# Reading an Antibody Interface on a Head Decoration Protein

Target, head decoration protein: MAENLYSKIGEVKLDNLIADSIVPVLVKGITLEKGQGVLKRGTVLGIVTATGLAKVVDSSKTDGTENADCILADDVDTGDGSATTDFPAQAYISGCFNRNALIFGGTDTVEKHETRLRELGIFLKDNIAY

Starting antibody, the first parent, with each chain numbered sequentially: VH: EVQLVESGGGLVQPGKSLKLSCEASGFTFSDYAMHWVRQAPGRGLESVAYIGRSGNNIKYADAVKGRFTVSRDNAKNLLFLQMNILKSEDTAMYYCARDLAESTYWGQGTMVTVSS VL: DIQMTQSPSSLPASLGDRVTINCQASQDISKYLNWYQQKPGKAPKLLIYYADKLADGVPSRFSGSGSGRDSSFTISSLESEDIGSYYCQQVDDMLITFGPGTKLEIK

In silico complex, binder last:
Amino acid sequence: MAENLYSKIGEVKLDNLIADSIVPVLVKGITLEKGQGVLKRGTVLGIVTATGLAKVVDSSKTDGTENADCILADDVDTGDGSATTDFPAQAYISGCFNRNALIFGGTDTVEKHETRLRELGIFLKDNIAY
Amino acid sequence: EVQLVESGGGLVQPGKSLKLSCEASGFTFSDYAMHWVRQAPGRGLESVAYIGRSGNNIKYADAVKGRFTVSRDNAKNLLFLQMNILKSEDTAMYYCARDLAESTYWGQGTMVTVSS
Amino acid sequence: DIQMTQSPSSLPASLGDRVTINCQASQDISKYLNWYQQKPGKAPKLLIYYADKLADGVPSRFSGSGSGRDSSFTISSLESEDIGSYYCQQVDDMLITFGPGTKLEIK
Repeated sequence: MAENLYSKIGEVKLDNLIADSIVPVLVKGITLEKGQGVLKRGTVLGIVTATGLAKVVDSSKTDGTENADCILADDVDTGDGSATTDFPAQAYISGCFNRNALIFGGTDTVEKHETRLRELGIFLKDNIAY
Repeated sequence: EVQLVESGGGLVQPGKSLKLSCEASGFTFSDYAMHWVRQAPGRGLESVAYIGRSGNNIKYADAVKGRFTVSRDNAKNLLFLQMNILKSEDTAMYYCARDLAESTYWGQGTMVTVSS
Repeated sequence: DIQMTQSPSSLPASLGDRVTINCQASQDISKYLNWYQQKPGKAPKLLIYYADKLADGVPSRFSGSGSGRDSSFTISSLESEDIGSYYCQQVDDMLITFGPGTKLEIK
């Protein structure tokens, strides 16, 4: 009965980003600006007003990316800037997320962006809901 | 400056319909989830509806489910509330709102009176 | 929907009193709870957000506390301008919901 406890756990990779399903998770396509290195799932993104490209959110900026817009859904390597094109990706625009799993630019913390995220329909929880 | 202006209220008989509008200005309307909130005369505040920034993720209070429909037109910066099968208990001041934790932006409200 | 309750529903108090209003949610809402003041004929005014943070321009005699399901709001020393109705509001869900209100009156 209990002899196969470990065989299926290794096949599921949970990253603790999505905290529960009470708020429906919606996604949109975005284009990440090249040259940001590896961006991890859970990176909070802002949109450059002039270009519409997504960059890691950073409250010290003035180009539009100081404001949170969405959360990166998958790891993307945007490289060092040598690529000839920017990088299409998927990002979450709604849902319930683990506030401790979010990644911000500069010296920003979740408290800087929490209100903006909630206004957008992106809700934060302290832990994964059961 | 942020402004929210409701319109479309009035006196209506039970069973009839009204459509409320809210015109937004001073912010990027399409970035925000929006709310309808009401307050009956002499009573407390009651949420009516929520609509997500893209027009998805809609939720209604139990008291209005199946009778009210919230929608938005992001190109025109308009939020709507279609109210069908109105009842006397729907009599209230109706506000549209953009909720910020540090500040809350409410319109001035539009009065709906449902009376025979 | 997340149900909110408040106590007391009516609160007569004297100037200078310490006033406390309690709020309970039907489920864990963490610290995602606000407090509003509403004066007759006016729109509600935000006083406290995220359970314990003062909104801009709100006097320090106002405070809030709590997490989970239980929260409280306190006026440390009541002033005549504080008369009005007070509402808690959960902001943990898409559909925000309010407590039924507490009417604060000078006795």

Every structure and every effect on binding described here is computed by a model; nothing has been measured in a laboratory.

## Heavy CDR-H2 and its surroundings

The first variant carries heavy p.Asn57Lys in CDR-H2 + heavy p.Arg98Ser in CDR-H3. Does it improve on the parent?

Prediction: It ranks far lower, and the parent stays. In the parent, heavy Asn57 packs against target Pro24 and Leu26 and hydrogen-bonds to target Ser94, while heavy Arg98 only grazes target Glu119. With both changes the model finds no trustworthy placement, so new contacts cannot be read. Lysine's charge probably suits Pro24 and Leu26 poorly, though the pair is not separated.

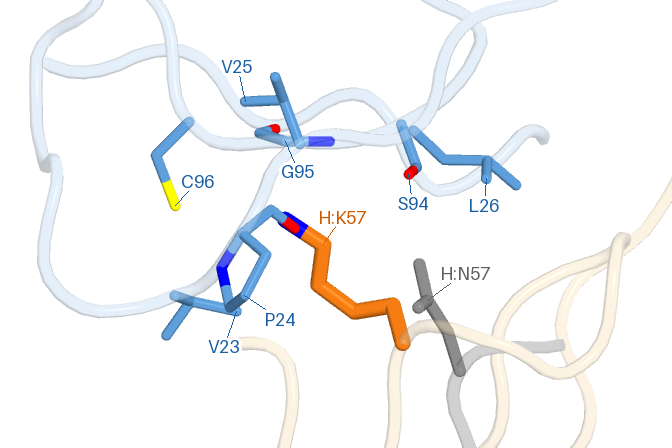
Heavy p.Asn57Lys, old side chain gray and new one orange, near target residues in blue, including Pro24, Leu26 and Ser94. Here and below, any dashes link polar atoms that lie close in one sampled model; the text goes by what most predictions agree on, which may be fewer bonds.

What follows from heavy p.Arg53Lys in CDR-H2 + light p.Ser30Arg in CDR-L1 + light p.Tyr50Phe in CDR-L2?

Prediction: This variant is predicted to destabilize the complex severely, so the parent is kept. Heavy Arg53 forms a salt bridge with target Asp69, hydrogen-bonds to its backbone, and packs on target Ile93 and Leu120. Light Ser30 hydrogen-bonds to target Asp126, and light Tyr50 to target Thr115. None of the replacements can be placed reliably. Lysine keeps arginine's positive charge but has a smaller polar end, which may be too little here.

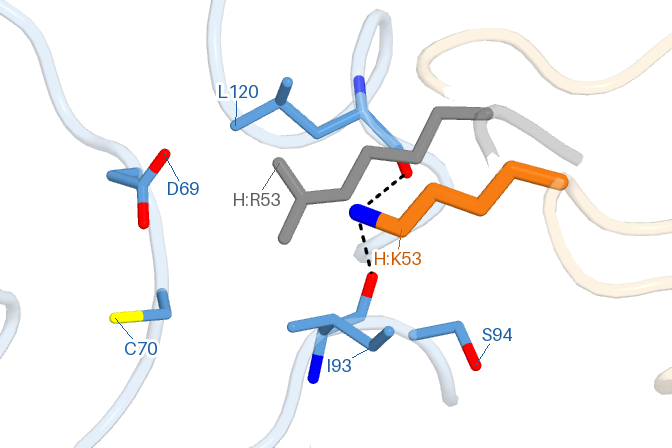
Heavy p.Arg53Lys near target Asp69, Ile93 and Leu120.

Now take heavy p.Asn57Pro in CDR-H2 + heavy p.Leu100Asn in CDR-H3 + light p.Val91Leu in CDR-L3. Better or worse?

Prediction: The variant ranks higher and becomes the new parent. Heavy Pro57 keeps the packing on target Pro24 but gives up Leu26 and the hydrogen bond to Ser94. Heavy Leu100 had no steady contact; Asn100 hydrogen-bonds to target Glu119 and packs on it. Light residue 91 hydrogen-bonds to target Arg118 through its backbone before and after. A likely contributor is polar asparagine suiting charged Glu119 better than leucine does, but the three changes are untested apart.

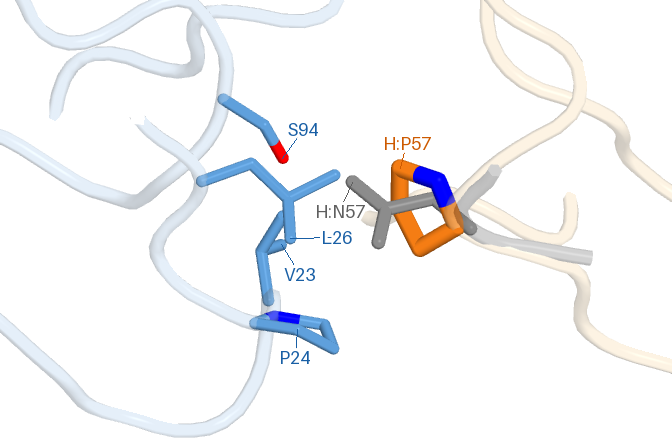
Heavy p.Asn57Pro near target Pro24, Leu26 and Ser94.

## Heavy CDR-H3 and the light-chain loops

Consider heavy p.Ile58Thr in CDR-H2 + heavy p.Asp99Leu + heavy p.Ala101Gly, both in CDR-H3, + light p.Asp93Gly in CDR-L3. How does this variant fare?

Prediction: It is predicted to bind more tightly, and all four changes carry forward. That is surprising on contacts alone: heavy Asp99 loses its salt bridge with target Arg118, and light residue 93 loses its backbone hydrogen bond to the same arginine. Heavy residue 58 has no steady contact either way, and residue 101 only brushes target Thr115. Elsewhere, heavy Arg98 gains a salt bridge with target Glu119. That pairing of opposite charges may compensate in part, but the contacts do not fully explain the gain.

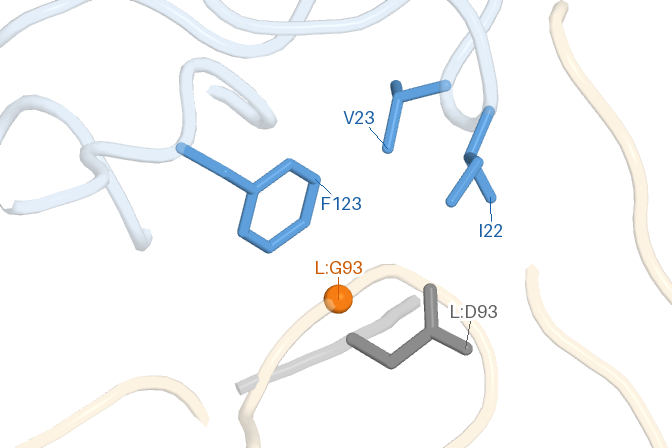
Light p.Asp93Gly near target Ile22, Val23 and Phe123.

What do heavy p.Tyr50Phe in CDR-H2 + light p.Tyr32Trp in CDR-L1 + light p.Tyr50Gln in CDR-L2 + light p.Leu91Tyr in CDR-L3 do together?

Prediction: Together they are predicted to be harmful, and the parent stands. Heavy Tyr50 packs on target Phe123; Phe50 does not. Light Trp32 still packs on target Glu114 and Arg118 but loses tyrosine's hydrogen bonds to Arg99 and Glu114. Light Gln50 keeps the hydrogen bond to Thr115 without the packing on Arg118, and light Tyr91 loses its backbone hydrogen bond to Arg118. Light Asp92 gains a salt bridge with Arg118, but heavy Arg98 loses its own with Glu119. The lost polar contacts probably outweigh the new one.

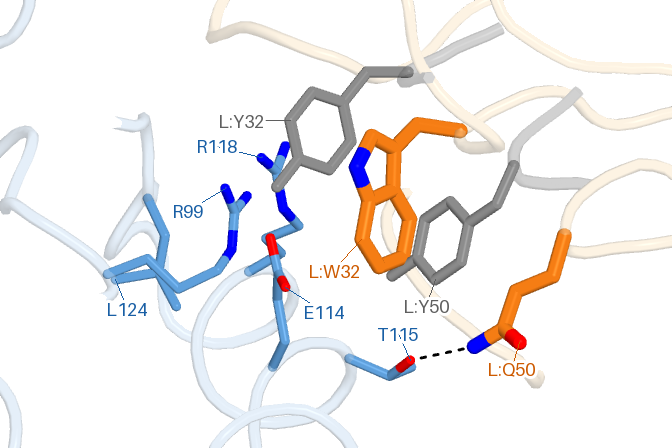
Light p.Tyr32Trp and p.Tyr50Gln near target Arg99, Glu114, Thr115 and Arg118.

Suppose the variant has heavy p.Tyr50Thr in CDR-H2 + heavy p.Arg98Ala in CDR-H3 + light p.Lys31Met in CDR-L1 + light p.Tyr50Gln in CDR-L2. What then?

Prediction: It ranks far lower, leaving the parent unchanged. In the parent, heavy Arg98 pairs with target Glu119 and light Lys31 with target Glu114, although Lys31 also lies near like-charged Arg99. Heavy Tyr50 packs on Phe123. The modelled arrangement is no longer dependable after the changes. Removing two positive charges that face glutamates is a plausible cause, not an isolated one.

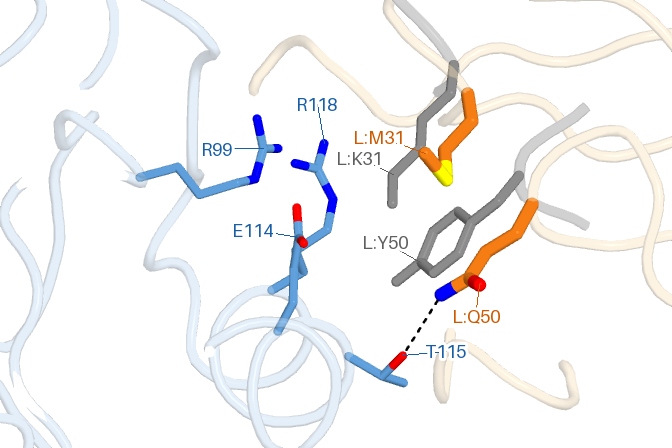
Light p.Tyr50Gln and p.Lys31Met near target Arg99, Glu114, Thr115 and Arg118.

Can larger aromatic side chains serve, as in heavy p.Pro57Tyr in CDR-H2 + light p.Tyr32Trp in CDR-L1?

Prediction: The pair is predicted to bind much more weakly, and the parent remains. Yet heavy Tyr57 still packs on target Pro24, and light Trp32 packs on Glu114, Thr115 and Arg118 while losing the hydrogen bonds to Arg99 and Glu114. Farther away, heavy Asp31 loses its salt bridge with target Arg116, and heavy Tyr50 its packing on Phe123. The added bulk may disturb these neighbours.

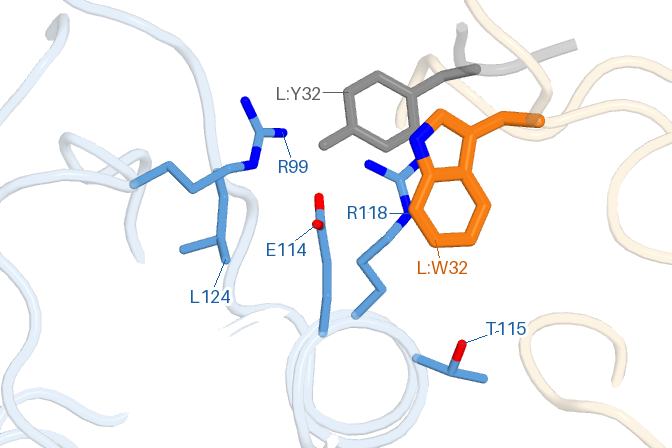
Light p.Tyr32Trp near target Arg99, Glu114, Thr115 and Arg118.

And light p.Tyr32Asn in CDR-L1 + light p.Tyr50His in CDR-L2?

Prediction: This variant is predicted to stabilize the complex and replaces the parent. Light Asn32 swaps the hydrogen bonds to target Arg99 and Glu114 for one to Arg118, on which it also packs. Light His50 loses tyrosine's hydrogen bond to Thr115 and now merely skims Glu114 and Thr115. Light Tyr49 newly packs on Thr115, and heavy Tyr32 on Leu120, though heavy Asp31 loses its salt bridge with Arg116. Small, polar asparagine may suit Arg118 well; the contacts cannot divide credit between the two changes.

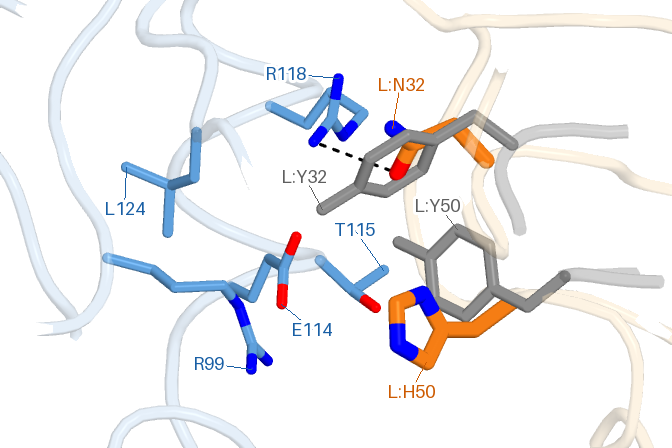
Light p.Tyr32Asn and p.Tyr50His near target Arg99, Glu114, Thr115 and Arg118.

What happens with light p.Ser30Leu in CDR-L1 + light p.Asp92Val in CDR-L3?

Prediction: The pair is predicted to be harmless, ranking about level with the parent, which is retained. Light Ser30 hydrogen-bonds to target Asp126 and packs on it; Leu30 hardly meets it. Light Val92 gains a backbone hydrogen bond to Arg118, while light Asn32 stops packing there. Leucine cannot replace serine's side-chain hydrogen bond, but the gain at 92 may offset that loss.

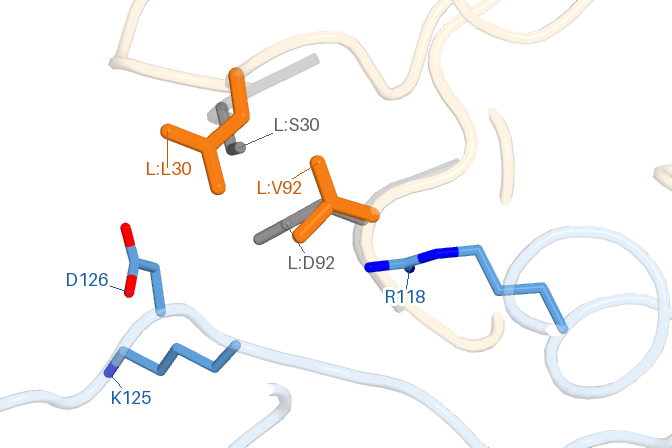
Light p.Asp92Val and p.Ser30Leu near target Arg118, Lys125 and Asp126.

## Heavy CDR-H1 beside the light chain

Does heavy p.Ala33Ser in CDR-H1 + light p.Lys31Arg in CDR-L1 help?

Prediction: The variant ranks lower, so neither change is carried forward. Heavy Ala33 lies lightly against target Glu119, Leu120 and Gly121; Ser33 adds a hydrogen bond to the backbone of Glu119. Light Lys31 only grazes Asp126, and Arg31 has no steady contact. The contacts do not explain the drop: an extra hydrogen bond does not guarantee a better predicted complex.

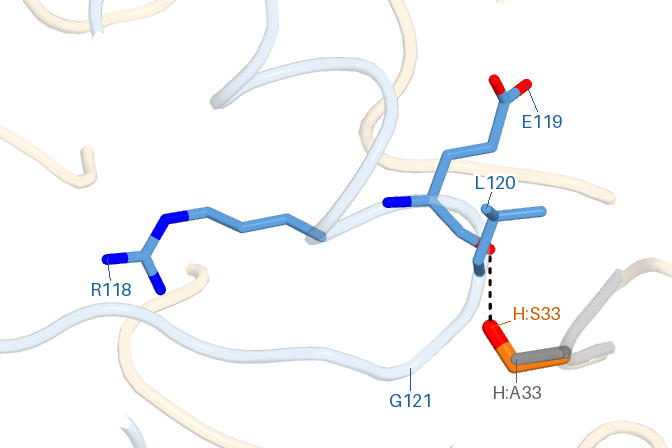
Heavy p.Ala33Ser near target Arg118, Glu119, Leu120 and Gly121.

What if heavy p.Tyr32Asn in CDR-H1 is joined to light p.Gly93Ser in CDR-L3?

Prediction: The combination is predicted to destabilize the complex, and the parent holds. Heavy Asn32 keeps the hydrogen bond to target Arg116 but loses tyrosine's packing on Glu119 and Leu120. Light residue 93 touches Phe123 only lightly in both forms. Light Tyr49 also loses its packing on Thr115. Losing the broad aromatic ring is a reasonable explanation, though not a proven one.

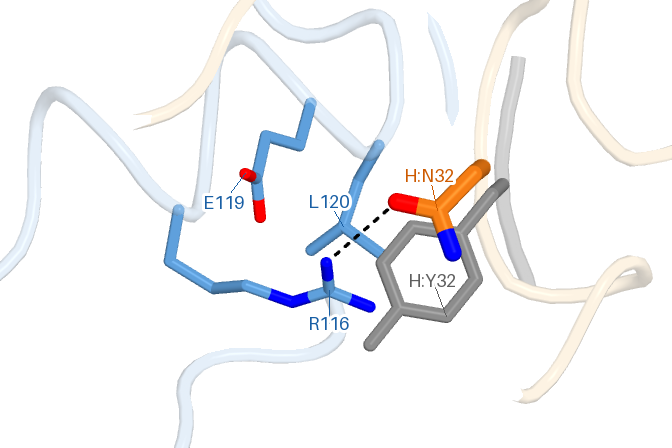
Heavy p.Tyr32Asn near target Arg116, Glu119 and Leu120.

## Heavy position 50 and the surrounding loops

Next, heavy p.Tyr50Leu in CDR-H2 + light p.Tyr49Met in the framework + light p.Leu91Trp + light p.Asp92Glu, both in CDR-L3. Where does it rank?

Prediction: Far lower; the parent is kept, and the modelled pose shifts. Heavy Leu50 still packs on target Phe123, but light Met49 loses Tyr49's contact with Thr115. Light Trp91 retains the backbone hydrogen bond to Arg118 and spreads onto Glu114 and Thr115. Light Glu92 pairs with Arg99 but sits near like-charged Glu114. Tryptophan's bulk may help displace the antibody, so more local packing need not mean a better fit.

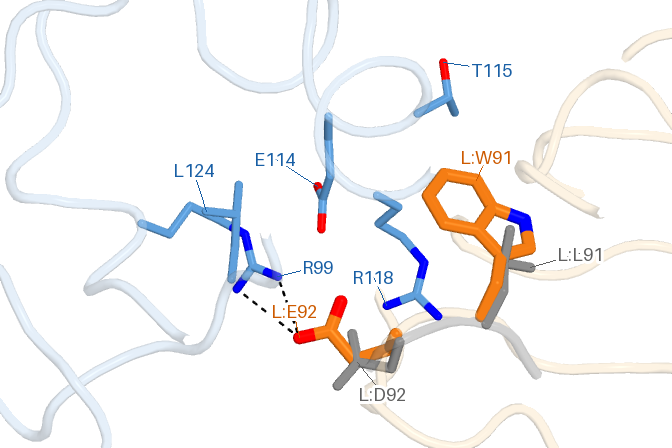
Light p.Leu91Trp and p.Asp92Glu near target Arg99, Glu114, Thr115 and Arg118, with the old binder laid onto the new pose.

How about heavy p.Tyr50Leu in CDR-H2 + heavy p.Arg98Glu + heavy p.Gly101Pro, both in CDR-H3, + light p.Gly93Asn in CDR-L3?

Prediction: This set is predicted to be severely harmful, and the parent survives unchanged. Heavy Tyr50 packs on target Phe123, and heavy Arg98 forms a salt bridge with Glu119. Heavy Gly101 and light Gly93 make only light contacts. No new arrangement can be read with confidence. Reversing the charge at 98 would set glutamate against Glu119, a likely problem among four joined changes.

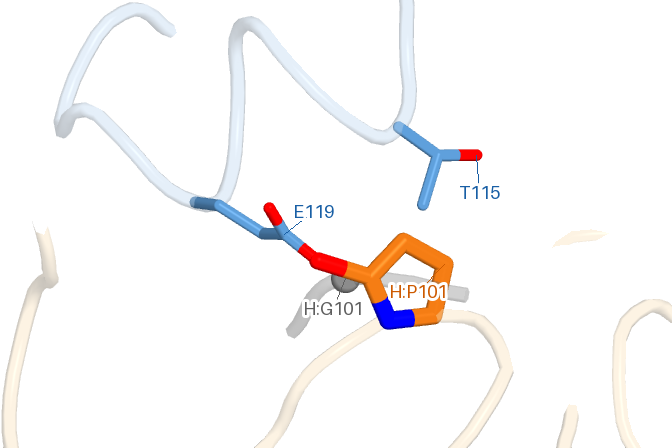
Heavy p.Gly101Pro near target Thr115 and Glu119.

Would heavy p.Asp31Gly in CDR-H1 + heavy p.Tyr50Lys + heavy p.Pro57Arg, both in CDR-H2, + light p.Lys53Arg in CDR-L2 suit the target?

Prediction: The variant is predicted to bind far more weakly, and the parent stays in place. Heavy Asp31 lies near like-charged target Asp69, so glycine removes a possible repulsion. Heavy Tyr50 and Pro57, however, pack on Phe123 and Pro24, while light Lys53 barely meets Glu111. The model offers no firm pose for the new side chains. Putting charges against Phe123 and Pro24 probably costs more than is gained at 31.

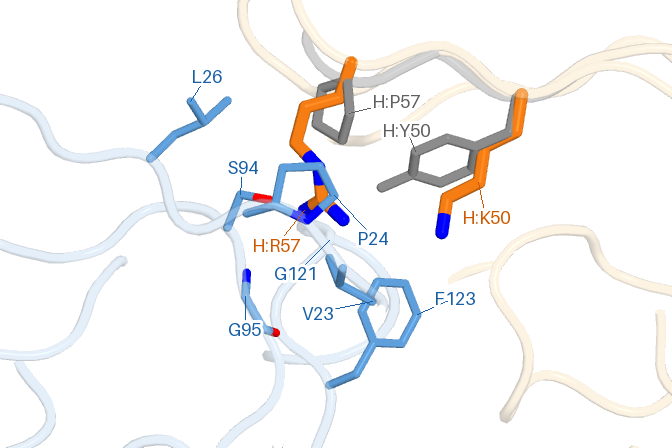
Heavy p.Pro57Arg and p.Tyr50Lys near target Pro24 and Phe123, with the variant laid onto the earlier design's pose.

What is the effect of heavy p.Ala33Glu in CDR-H1 + heavy p.Arg53Tyr in CDR-H2 + light p.Gly93Ser in CDR-L3?

Prediction: It ranks far lower, and the parent is unchanged. Heavy Arg53 holds target Asp69 by a salt bridge and a hydrogen bond to its backbone, and packs on Ile93. Heavy Ala33 and light Gly93 touch the target lightly. The new contacts remain unresolved. Uncharged tyrosine cannot replace arginine's salt bridge, a probable but unisolated cause.

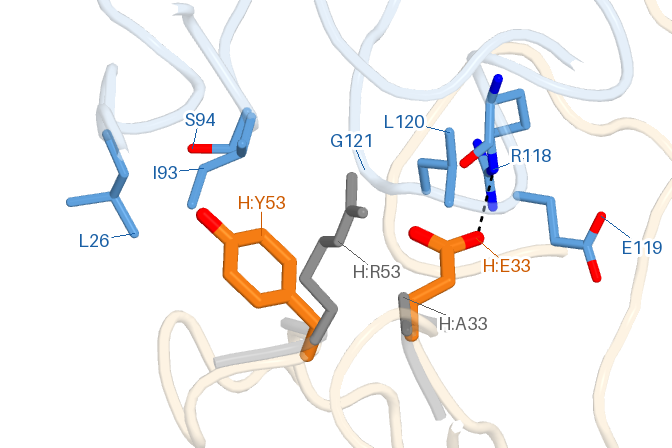
Heavy p.Arg53Tyr and p.Ala33Glu near target Ile93, Glu119, Leu120 and Gly121.

## Light CDR-L3 and heavy CDR-H3

Do light p.Asp92Pro + light p.Met94Phe, both in CDR-L3, make a better variant?

Prediction: They are predicted to be strongly harmful, and the parent is retained. Light Met94 packs on target Val23, Pro24 and Phe123, whereas light Asp92 makes only slight contact with Arg118 and Phe123. The changed loop has no reliable modelled placement. Phenylalanine is also hydrophobic, but it is more rigid than methionine and may fit this patch less well.

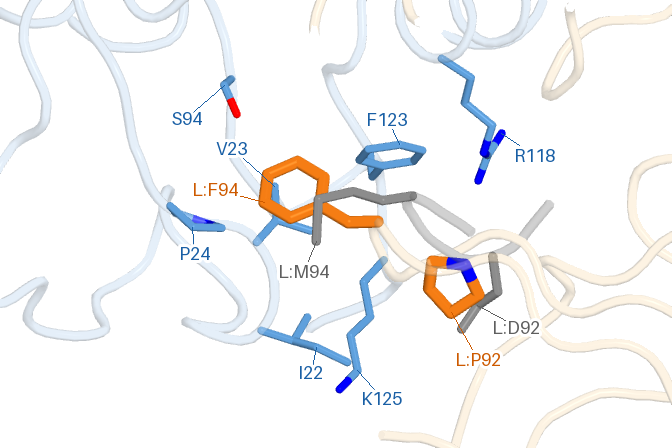
Light p.Met94Phe and p.Asp92Pro near target Val23, Pro24, Arg118 and Phe123.

How does heavy p.Glu102Ser in CDR-H3 + light p.Gly93Asp in CDR-L3 compare?

Prediction: The variant ranks lower and is not carried forward. Heavy Glu102 packs on target Thr115; Ser102 barely reaches it. Light Asp93 lies loosely near Ile22, Val23 and Phe123. Light Asp92 gains a salt bridge and a backbone hydrogen bond to Lys125, yet the ranking still falls. Serine's smaller size may explain the weaker contact at 102.

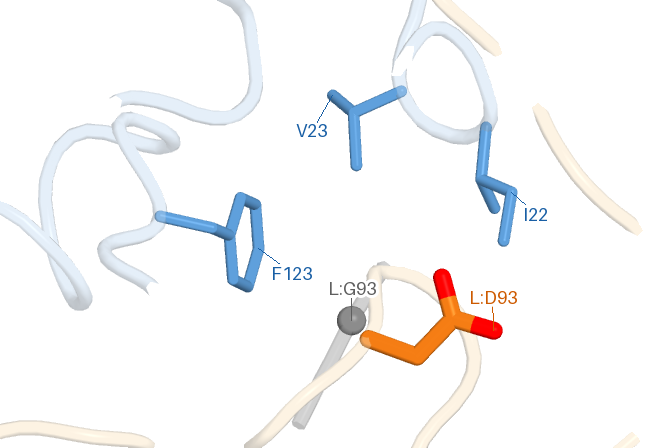
Light p.Gly93Asp near target Ile22, Val23 and Phe123.

## What this target wants from a binder

The overall best is therefore the parent set by light p.Tyr32Asn + p.Tyr50His, which ranks far above the starting antibody: VH: EVQLVESGGGLVQPGKSLKLSCEASGFTFSDYAMHWVRQAPGRGLESVAYIGRSGNPTKYADAVKGRFTVSRDNAKNLLFLQMNILKSEDTAMYYCARLNGESTYWGQGTMVTVSS VL: DIQMTQSPSSLPASLGDRVTINCQASQDISKNLNWYQQKPGKAPKLLIYHADKLADGVPSRFSGSGSGRDSSFTISSLESEDIGSYYCQQLDGMLITFGPGTKLEIK

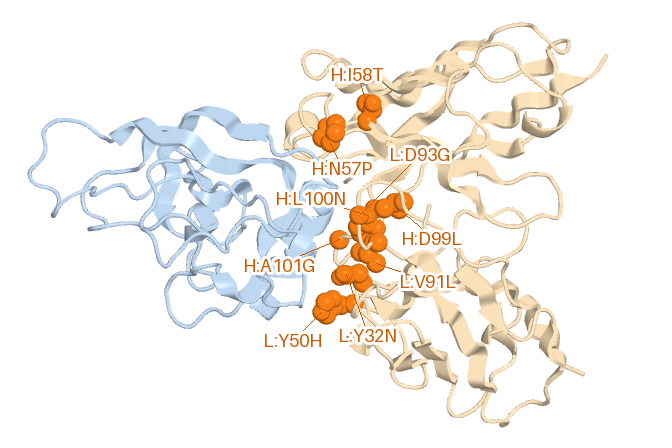
The whole final complex, target pale blue and binder pale orange, with side chains that differ from the start shown as orange spheres.

The predictions favor charge matched to charge. Heavy Arg53 answers target Asp69, and heavy Arg98 answers Glu119; every replacement tried at either position sits in a lower-ranked variant, always alongside other changes. At heavy 57, compact proline against target Pro24 is favored over lysine, arginine or tyrosine.

Aromatic and hydrophobic contacts matter too. Heavy Tyr50 meets Phe123, heavy Tyr32 covers Glu119 and Leu120, and light Met94 packs on Val23, Pro24 and Phe123. Keeping these is the safer choice, although no change there is tested alone.

Around target Arg118, the predictions favor small, polar light Asn32 over tryptophan, and light Leu91 over tyrosine or tryptophan. Light 30 and 92 look more forgiving, since leucine and valine there together are nearly neutral, but arginine at 30 and proline or glutamate at 92 appear in much lower-ranked variants.

What to avoid, then, is charge against Pro24 or Phe123, glutamate facing Glu119, and bulk added for its own sake. New contacts deserve caution as well: several variants gain them and still rank lower.